Side-chain requirements for a minibinder against Sphingomonas cytochrome c

The chosen site on Sphingomonas cytochrome c posed a problem of mixed chemistry. Aromatic and small residues lay among lysines, arginines and acids, so a binder had to cover nonpolar surface without stranding charges.

Target sequence: MTRGLPTIIMLLAGTAAVAGGINDVIATRQAHYREIGKAFKAINDQLKSDSPDLAVIRANAPVVERLARQQGKENWFPAGSQAGQGLQTSAKPAIWQNRADFEAKRADFLRAAAGYTAITGRGDVAAIGAATATIGKTCKGCHESYRDQDRS

Starting minibinder: SVEEIKKTLDEYKSILEKLKEKKPPEEVNKIANKYFKELEKMVEEDGASVKLELKLFDFMFAIDELQGFNDIF

A model of the two together, with the target as the first chain:
Amino acid sequence: MTRGLPTIIMLLAGTAAVAGGINDVIATRQAHYREIGKAFKAINDQLKSDSPDLAVIRANAPVVERLARQQGKENWFPAGSQAGQGLQTSAKPAIWQNRADFEAKRADFLRAAAGYTAITGRGDVAAIGAATATIGKTCKGCHESYRDQDRS
Amino acid sequence: SVEEIKKTLDEYKSILEKLKEKKPPEEVNKIANKYFKELEKMVEEDGASVKLELKLFDFMFAIDELQGFNDIF
């Protein structure tokens, strides 16, 4: 494992992990989750407003659904990418200790986000709210078990 | 369900208490005060609802921002 390599290519995804080392894998994973979080927050903020802007919701739902599908096809959590040893990550070693449960929770996110683009496209705010809440519950489920919350 | 929501609030309380070890208690208390009273009131008046779930996610985002990152993992 090459520590302290300064080159992190934020635009690389997927197979770059081996070529760029473990820090590139971590940075790419974090960029994916930042994109999910930003899109989900934008939708959540609209749903809480008095007059939700469906254009904002419709622009962001495909991002959530696409990345949920991508995380289902790709290994964003290869061995060696856990918190500790100076790595800048909140991914707990428990992920690798309880891998089957972690994968089940990733599958829950994929299932909850499946069809999100279509639901938001229909424009029924109540249905969008219900789908959004279901997705959010899967995010919380994974964070509770597998995210190191002491990182400063 | 209401029970799951109450469990989530208890977990967030625990997280915020641990954060006082690393963050100014005043900042931690601002977030705690903003969310706990309103969420507990919503649970009592409305029970489990989509509005309550969305407010919980808003709280989760505020905790993440206090920790100084928006990234997960």
């Amino acid at each position: 494992m090459t520590r302290g390599l300064p080159t992190i290519i934020m635009l690389l995804a997927g197979t770059a992990a081996v070529a760029g080392g473990i820090n590139d894998v971590i940075a790419t994973r974090q960029a994916h989750y930042r994109e999910i979080g930003k899109a989900f927050k934008a939708i959540n903020d609209q749903l809480k407003s008095d007059s939700p802007d469906l254009a904002v919701i419709r622009a962001n739902a495909p991002v959530v659904e696409r990345l949920a599908r991508q995380q289902g096809k790709e290994n964003w959590f290869p061995a060696g990418s856990q918190a500790g040893q100076g790595l800048q990550t909140s991914a707990k070693p428990a992920i690798w200790q309880n891998r089957a449960d972690f994968e089940a929770k990733r599958a829950d996110f994929l299932r909850a986000a499946a069809g999100y683009t279509a639901i938001t496209g229909r424009g029924d705010v109540a249905a969008i709210g219900a789908a959004t809440a279901t997705i959010g519950k899967t995010c919380k489920g994974c964070h509770e078990s597998y995210r190191d919350q002491d990182r400063s | 369900s209401v029970e799951e929501i109450k469990k989530t609030l208890d977990e967030y309380k625990s997280i915020l208490e641990k954060l006082k070890e690393k963050k100014p208690p005043e900042e931690v208390n601002k977030i705690a005060n903003k969310y706990f009273k309103e969420l507990e009131k919503m649970v009592e008046e409305d029970g489990a609802s989509v509005k309550l779930e969305l407010k919980l996610f808003d709280f989760m985002f505020a905790i993440d921002e206090l920790q100084g990152f928006n990234d997960i993992f």

All structures, and all judgements of whether a mutation strengthened, weakened or preserved binding, came from computation rather than experiment. Each mutant was built on and compared with the template, the best design so far. Mutations always refer to the binder.

(1) K22V was predicted to be tolerated. Lys22, in the first helix, had only grazed target Asp150 and Ser152, and valine made no lasting contact, suggesting a peripheral position. The template was kept.

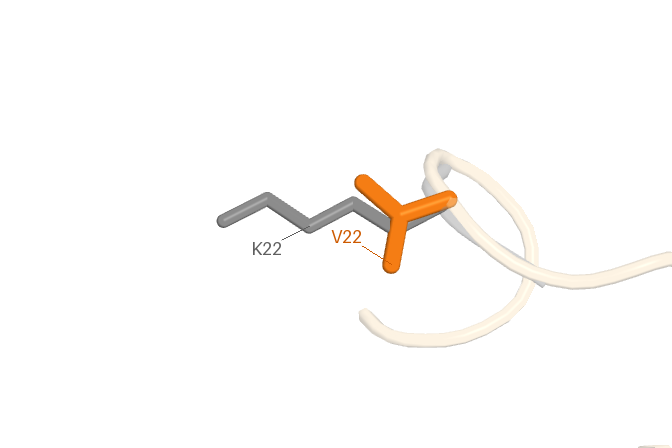
K22V, with no target residue near enough to draw; close-ups show old side chains in gray, new ones in orange and target residues in blue. Dashes in these pictures mark polar contacts in a single prediction; the text counts only contacts that most of the models share.

(2) E53R with F61L, both in the third helix, impaired predicted binding and left no reliable pose. Glu53 had formed a salt bridge with target Lys137, while Phe61 had rested against target Phe40 and Lys41. Arginine might have repelled Lys137, although the mutations were not separated.

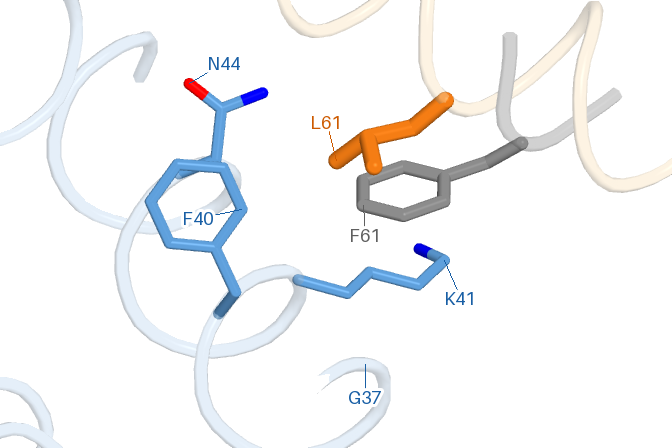
F61L beside target Gly37, Phe40, Lys41 and Asn44.

(3) Q67E left predicted affinity essentially unchanged and was not adopted. Gln67, in the third helix, had hydrogen-bonded to target Arg147 and the Gln149 backbone. Glutamate merely brushed Gln149, so these bonds appeared dispensable.

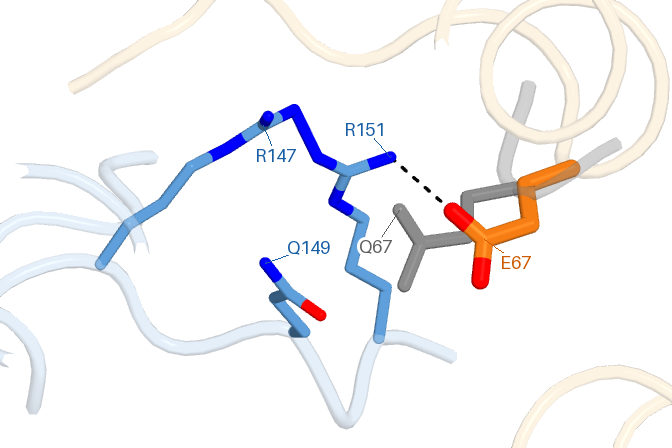
Q67E near target Arg147, Gln149 and Arg151.

(4) The mutant combining E53Q, L54F, D58F and F73W underperformed in silico and could not be placed with confidence. Leu54 had fitted against target Asn44, Leu47 and Thr132, and Asp58 had paired with target Lys48. The terminal Phe73 had nestled among target Tyr33, Phe77, His143 and Tyr146. Crowding or lost salt bridges could each have been responsible.

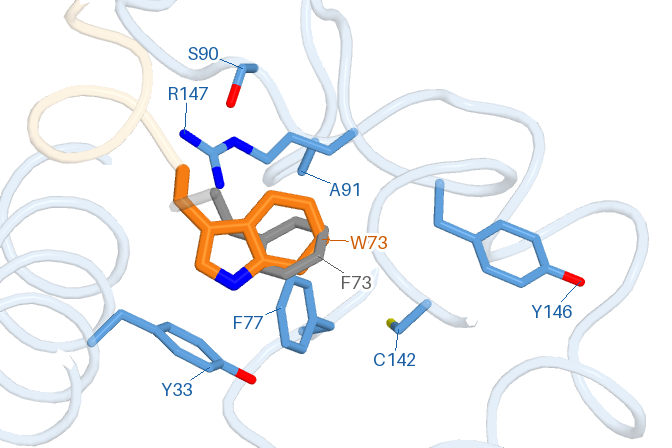
F73W among target Tyr33, Phe77, Tyr146 and neighbouring residues.

(5) I15K, E53Y, F61L and Q67M were together predicted to be neutral, and the template stood. Tyr53 lay against target Lys137, and Leu61 preserved the packing on target Phe40 and Lys41. Positions 15 and 67 lost their contacts with the target loop around Gln149. Leucine's acceptability here pointed towards Arg53 as the liability in mutant 2.

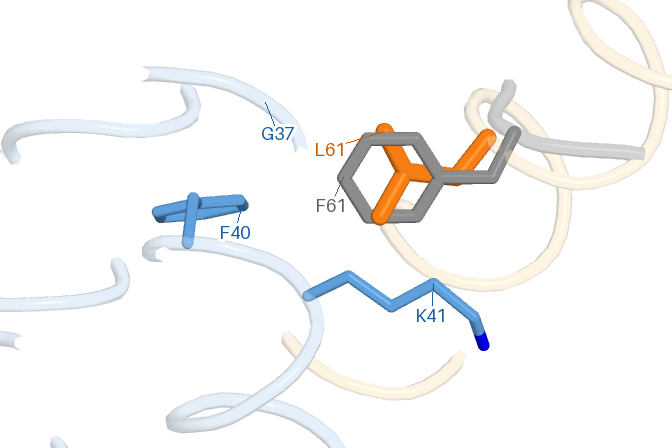
F61L against target Gly37, Phe40 and Lys41.

(6) I72L, in the binder's tail, performed about as well as the template in silico and was set aside. Isoleucine had touched target Tyr33, His143 and Arg147. Leucine retained only Tyr33 but added a backbone hydrogen bond to target Gln30, suggesting some latitude for aliphatic side chains.

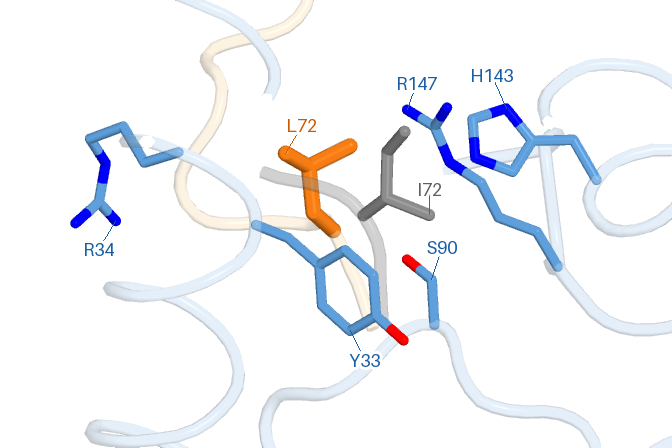
I72L near target Tyr33, His143 and Arg147.

(7) F61D, F69Q, D71N and F73Y produced a poorer predicted binder with no dependable pose. The mutant put a charge where Phe61 had met target Phe40 and added a hydroxyl to the enclosed Phe73. It also removed the ring of Phe69 from target Arg147 and the charge of Asp71 from target Arg34. No single cause could be assigned.

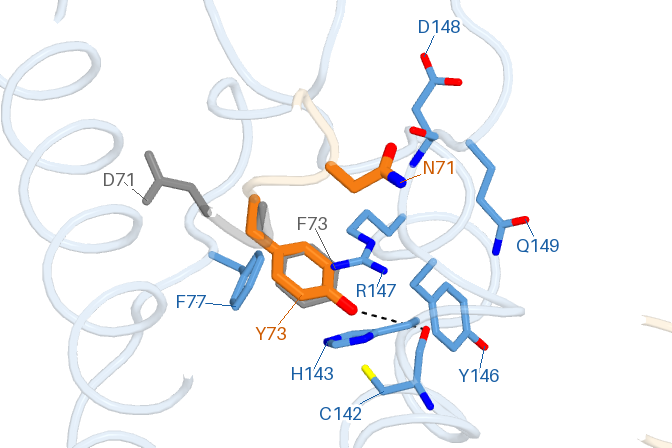
F73Y and D71N near target Phe77, His143, Tyr146 and Arg147.

(8) E53Y alone increased predicted affinity greatly and became the template. Tyrosine gave up the salt bridge to target Lys137 but still packed against it, and binder Leu56 gained contact with target Lys140. A ring covering the lysine's hydrocarbon stem may have been worth more than an exposed ion pair. The other mutations in mutant 5 had apparently masked this benefit.

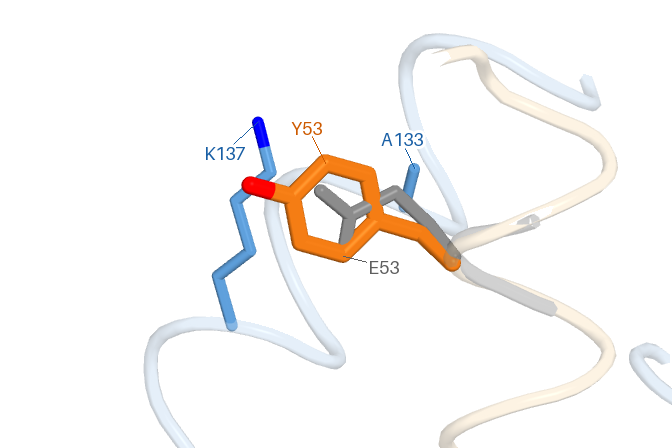
E53Y beside target Ala133 and Lys137.

(9) I15R, K22R, F69Q and N70K were jointly predicted to be damaging. Ile15 lost its packing on target Gln149 and Phe69 its packing on target Ser152. The pose shifted, and none of the new side chains found a stable partner. Added positive charge near an already basic surface may have contributed.

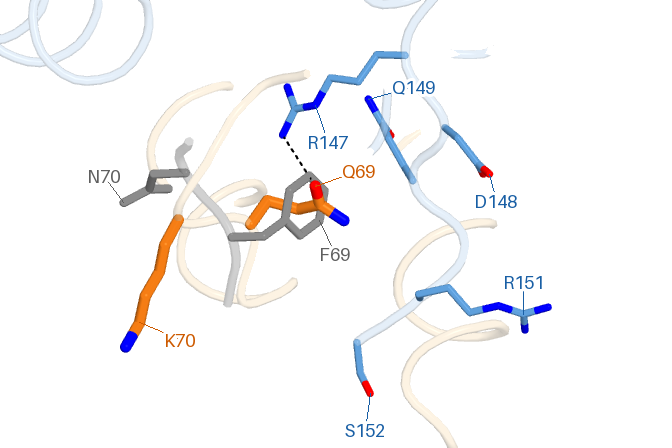
F69Q and N70K by the target loop from Arg147 to Ser152.

(10) With E11W, L54I, F61E and D71E, predicted affinity decreased sharply and no credible pose emerged. Glu11 had lain near target Glu144, Leu54 against target Leu47, and Asp71 against target Arg34. As in mutant 7, an acid replaced Phe61, a plausible but unisolated mismatch with target Phe40.

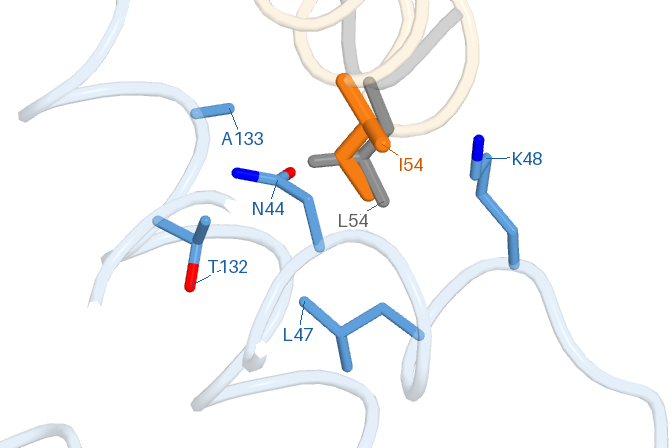
L54I among target Asn44, Leu47, Lys48 and Thr132.

(11) I15R, M42E, M60E and F69R were together predicted to improve binding, and all were carried forward. In a shifted pose, Arg69 exchanged packing on target Ser152 for hydrogen bonds to target Ser90 and the backbone of Asp148 and Gln149, despite the like charge of Arg147 nearby. Position 60 traded packing on target Lys140 for a hydrogen bond to target His143. Arg15 and Glu42 made no persistent contact. The new polar network was a likely explanation, though no mutation was tested alone.

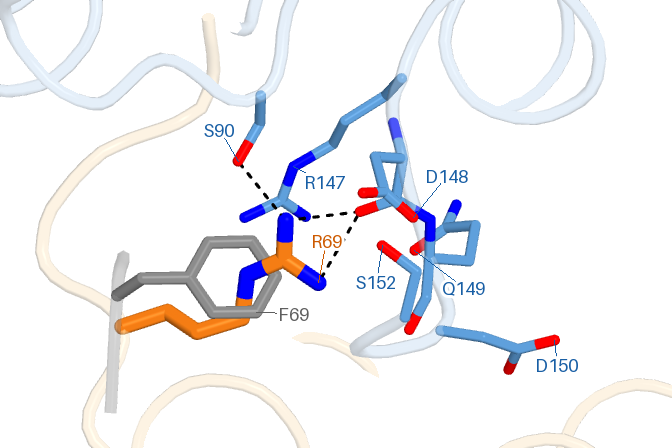
F69R near target Ser90, Arg147, Asp148 and Gln149.

(12) The mutant carrying E40D, L54I, D58Q and I72R was a poorer predicted binder. Binder Asp40 kept the salt bridge to target Lys140, and Ile54 still packed on target Leu47, but Gln58 surrendered the ion pair with target Lys48. Arg72 left target Tyr33 and His143 for hydrogen bonds around target Ser90, which Arg69 released. These new bonds seemingly failed to repay the losses.

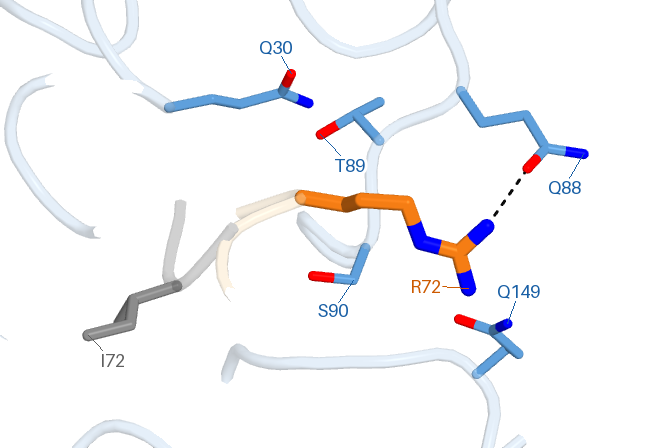
I72R near target Gln30, Gln88, Thr89 and Ser90.

(13) F36H, E40L, D58E and I72Q were predicted to be severely damaging in combination. In the second helix, His36 lost contact with target Lys140 and Leu40 lost the salt bridge to it, whereas Glu58 in the third stayed paired with target Lys48. Like arginine, Gln72 abandoned target Tyr33 and His143, consistent with a preference for nonpolar side chains there.

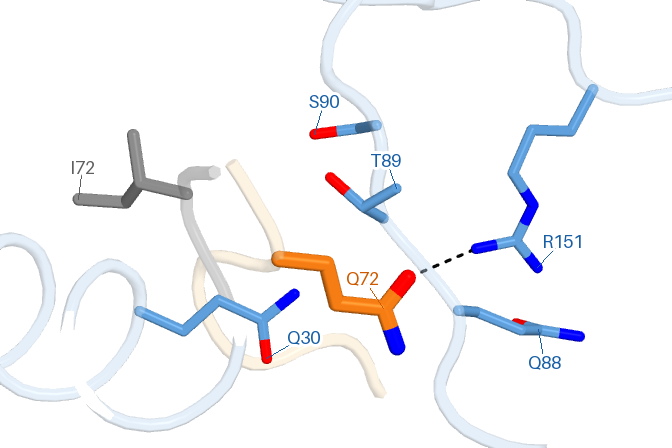
I72Q near target Gln30, Thr89 and Ser90.

(14) D71G decreased predicted affinity. Asp71 had hydrogen-bonded to target Ser90 and, through its backbone, to target Arg147. Glycine scarcely reached either, and binder Arg69 also lost its bond to Ser90. The aspartate probably helped organise the tail, which glycine would leave more flexible.

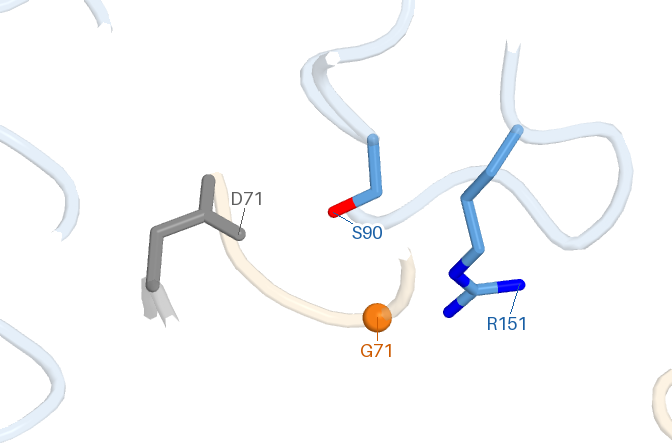
D71G near target Ser90 and Arg151.

(15) K18I with N70E outperformed the template in silico and replaced it. Lys18 had lacked a regular partner, and isoleucine only skimmed target Asp150. Glu70 lay loosely by target Arg34, without the former backbone hydrogen bond. These contacts did not explain the gain, although a more negative binder might have suited the basic site.

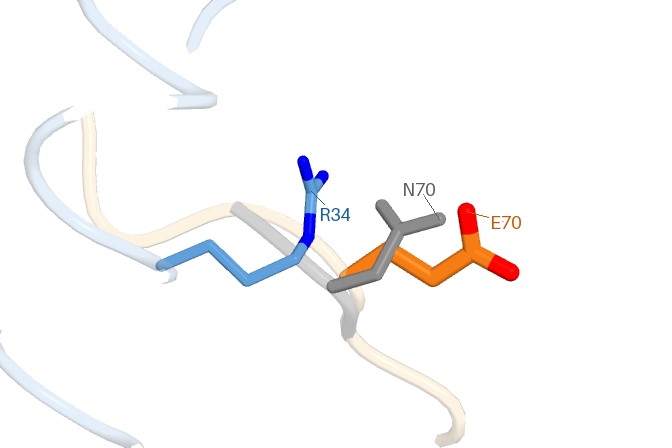
N70E near target Arg34.

(16) D64E, in the third helix, was predicted to impair binding substantially. Both acids formed a salt bridge with target Arg147, but the first helix lost contacts, including that of Thr8 with target Lys140. The extra methylene may have displaced the binder; the salt bridge itself offered no explanation.

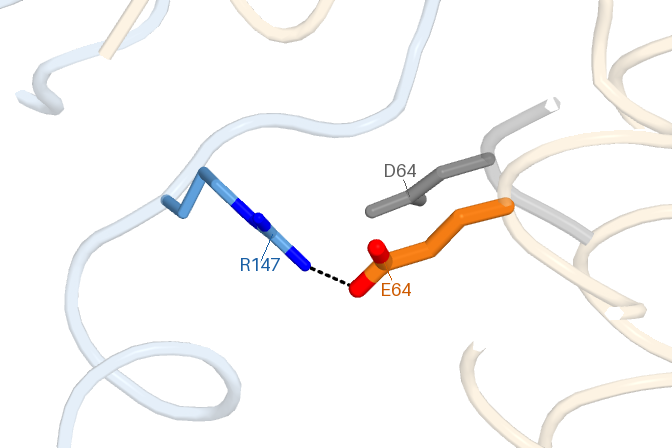
D64E beside target Arg147.

Mutant 15 was the best design overall and a far better predicted binder than the start, with a confidently modelled interface. It carried I15R, K18I, M42E, E53Y, M60E, F69R and N70E.

Final sequence: SVEEIKKTLDEYKSRLEILKEKKPPEEVNKIANKYFKELEKEVEEDGASVKLYLKLFDFEFAIDELQGREDIF

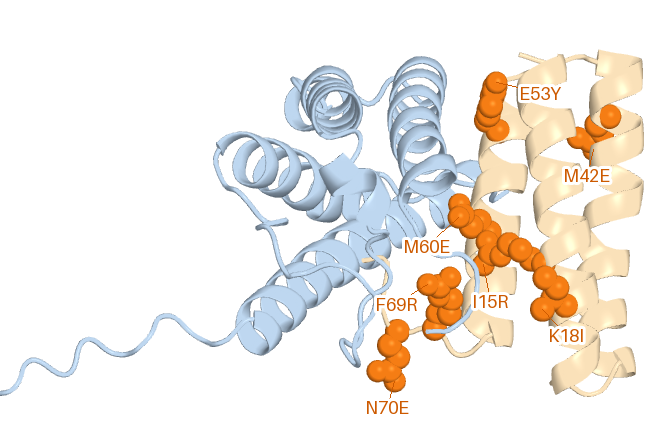
The final complex, with the target pale blue, the binder pale orange and side chains differing from the start as orange spheres.

The predictions favored a binder whose third helix presented nonpolar side chains: tyrosine at 53 against target Lys137, with Leu54, Phe57 and Phe61 covering the surface around target Phe40 and Leu47. Acids flanked this strip, with Asp58 facing target Lys48, and Glu60 and specifically aspartate at 64 facing target Arg147. In the tail, the preferred arrangement had Arg69 and Asp71 hydrogen-bonding to target Ser90, an aliphatic residue at 72, and Phe73 in the target's aromatic pocket. Binder positions 22 and 67 appeared permissive. The clearest substitutions to avoid were glutamate at 64 and glycine at 71. Arginine at 53, acids at 61, polar residues at 72 and larger rings at 73 also looked unfavorable, although they were tested only alongside other mutations.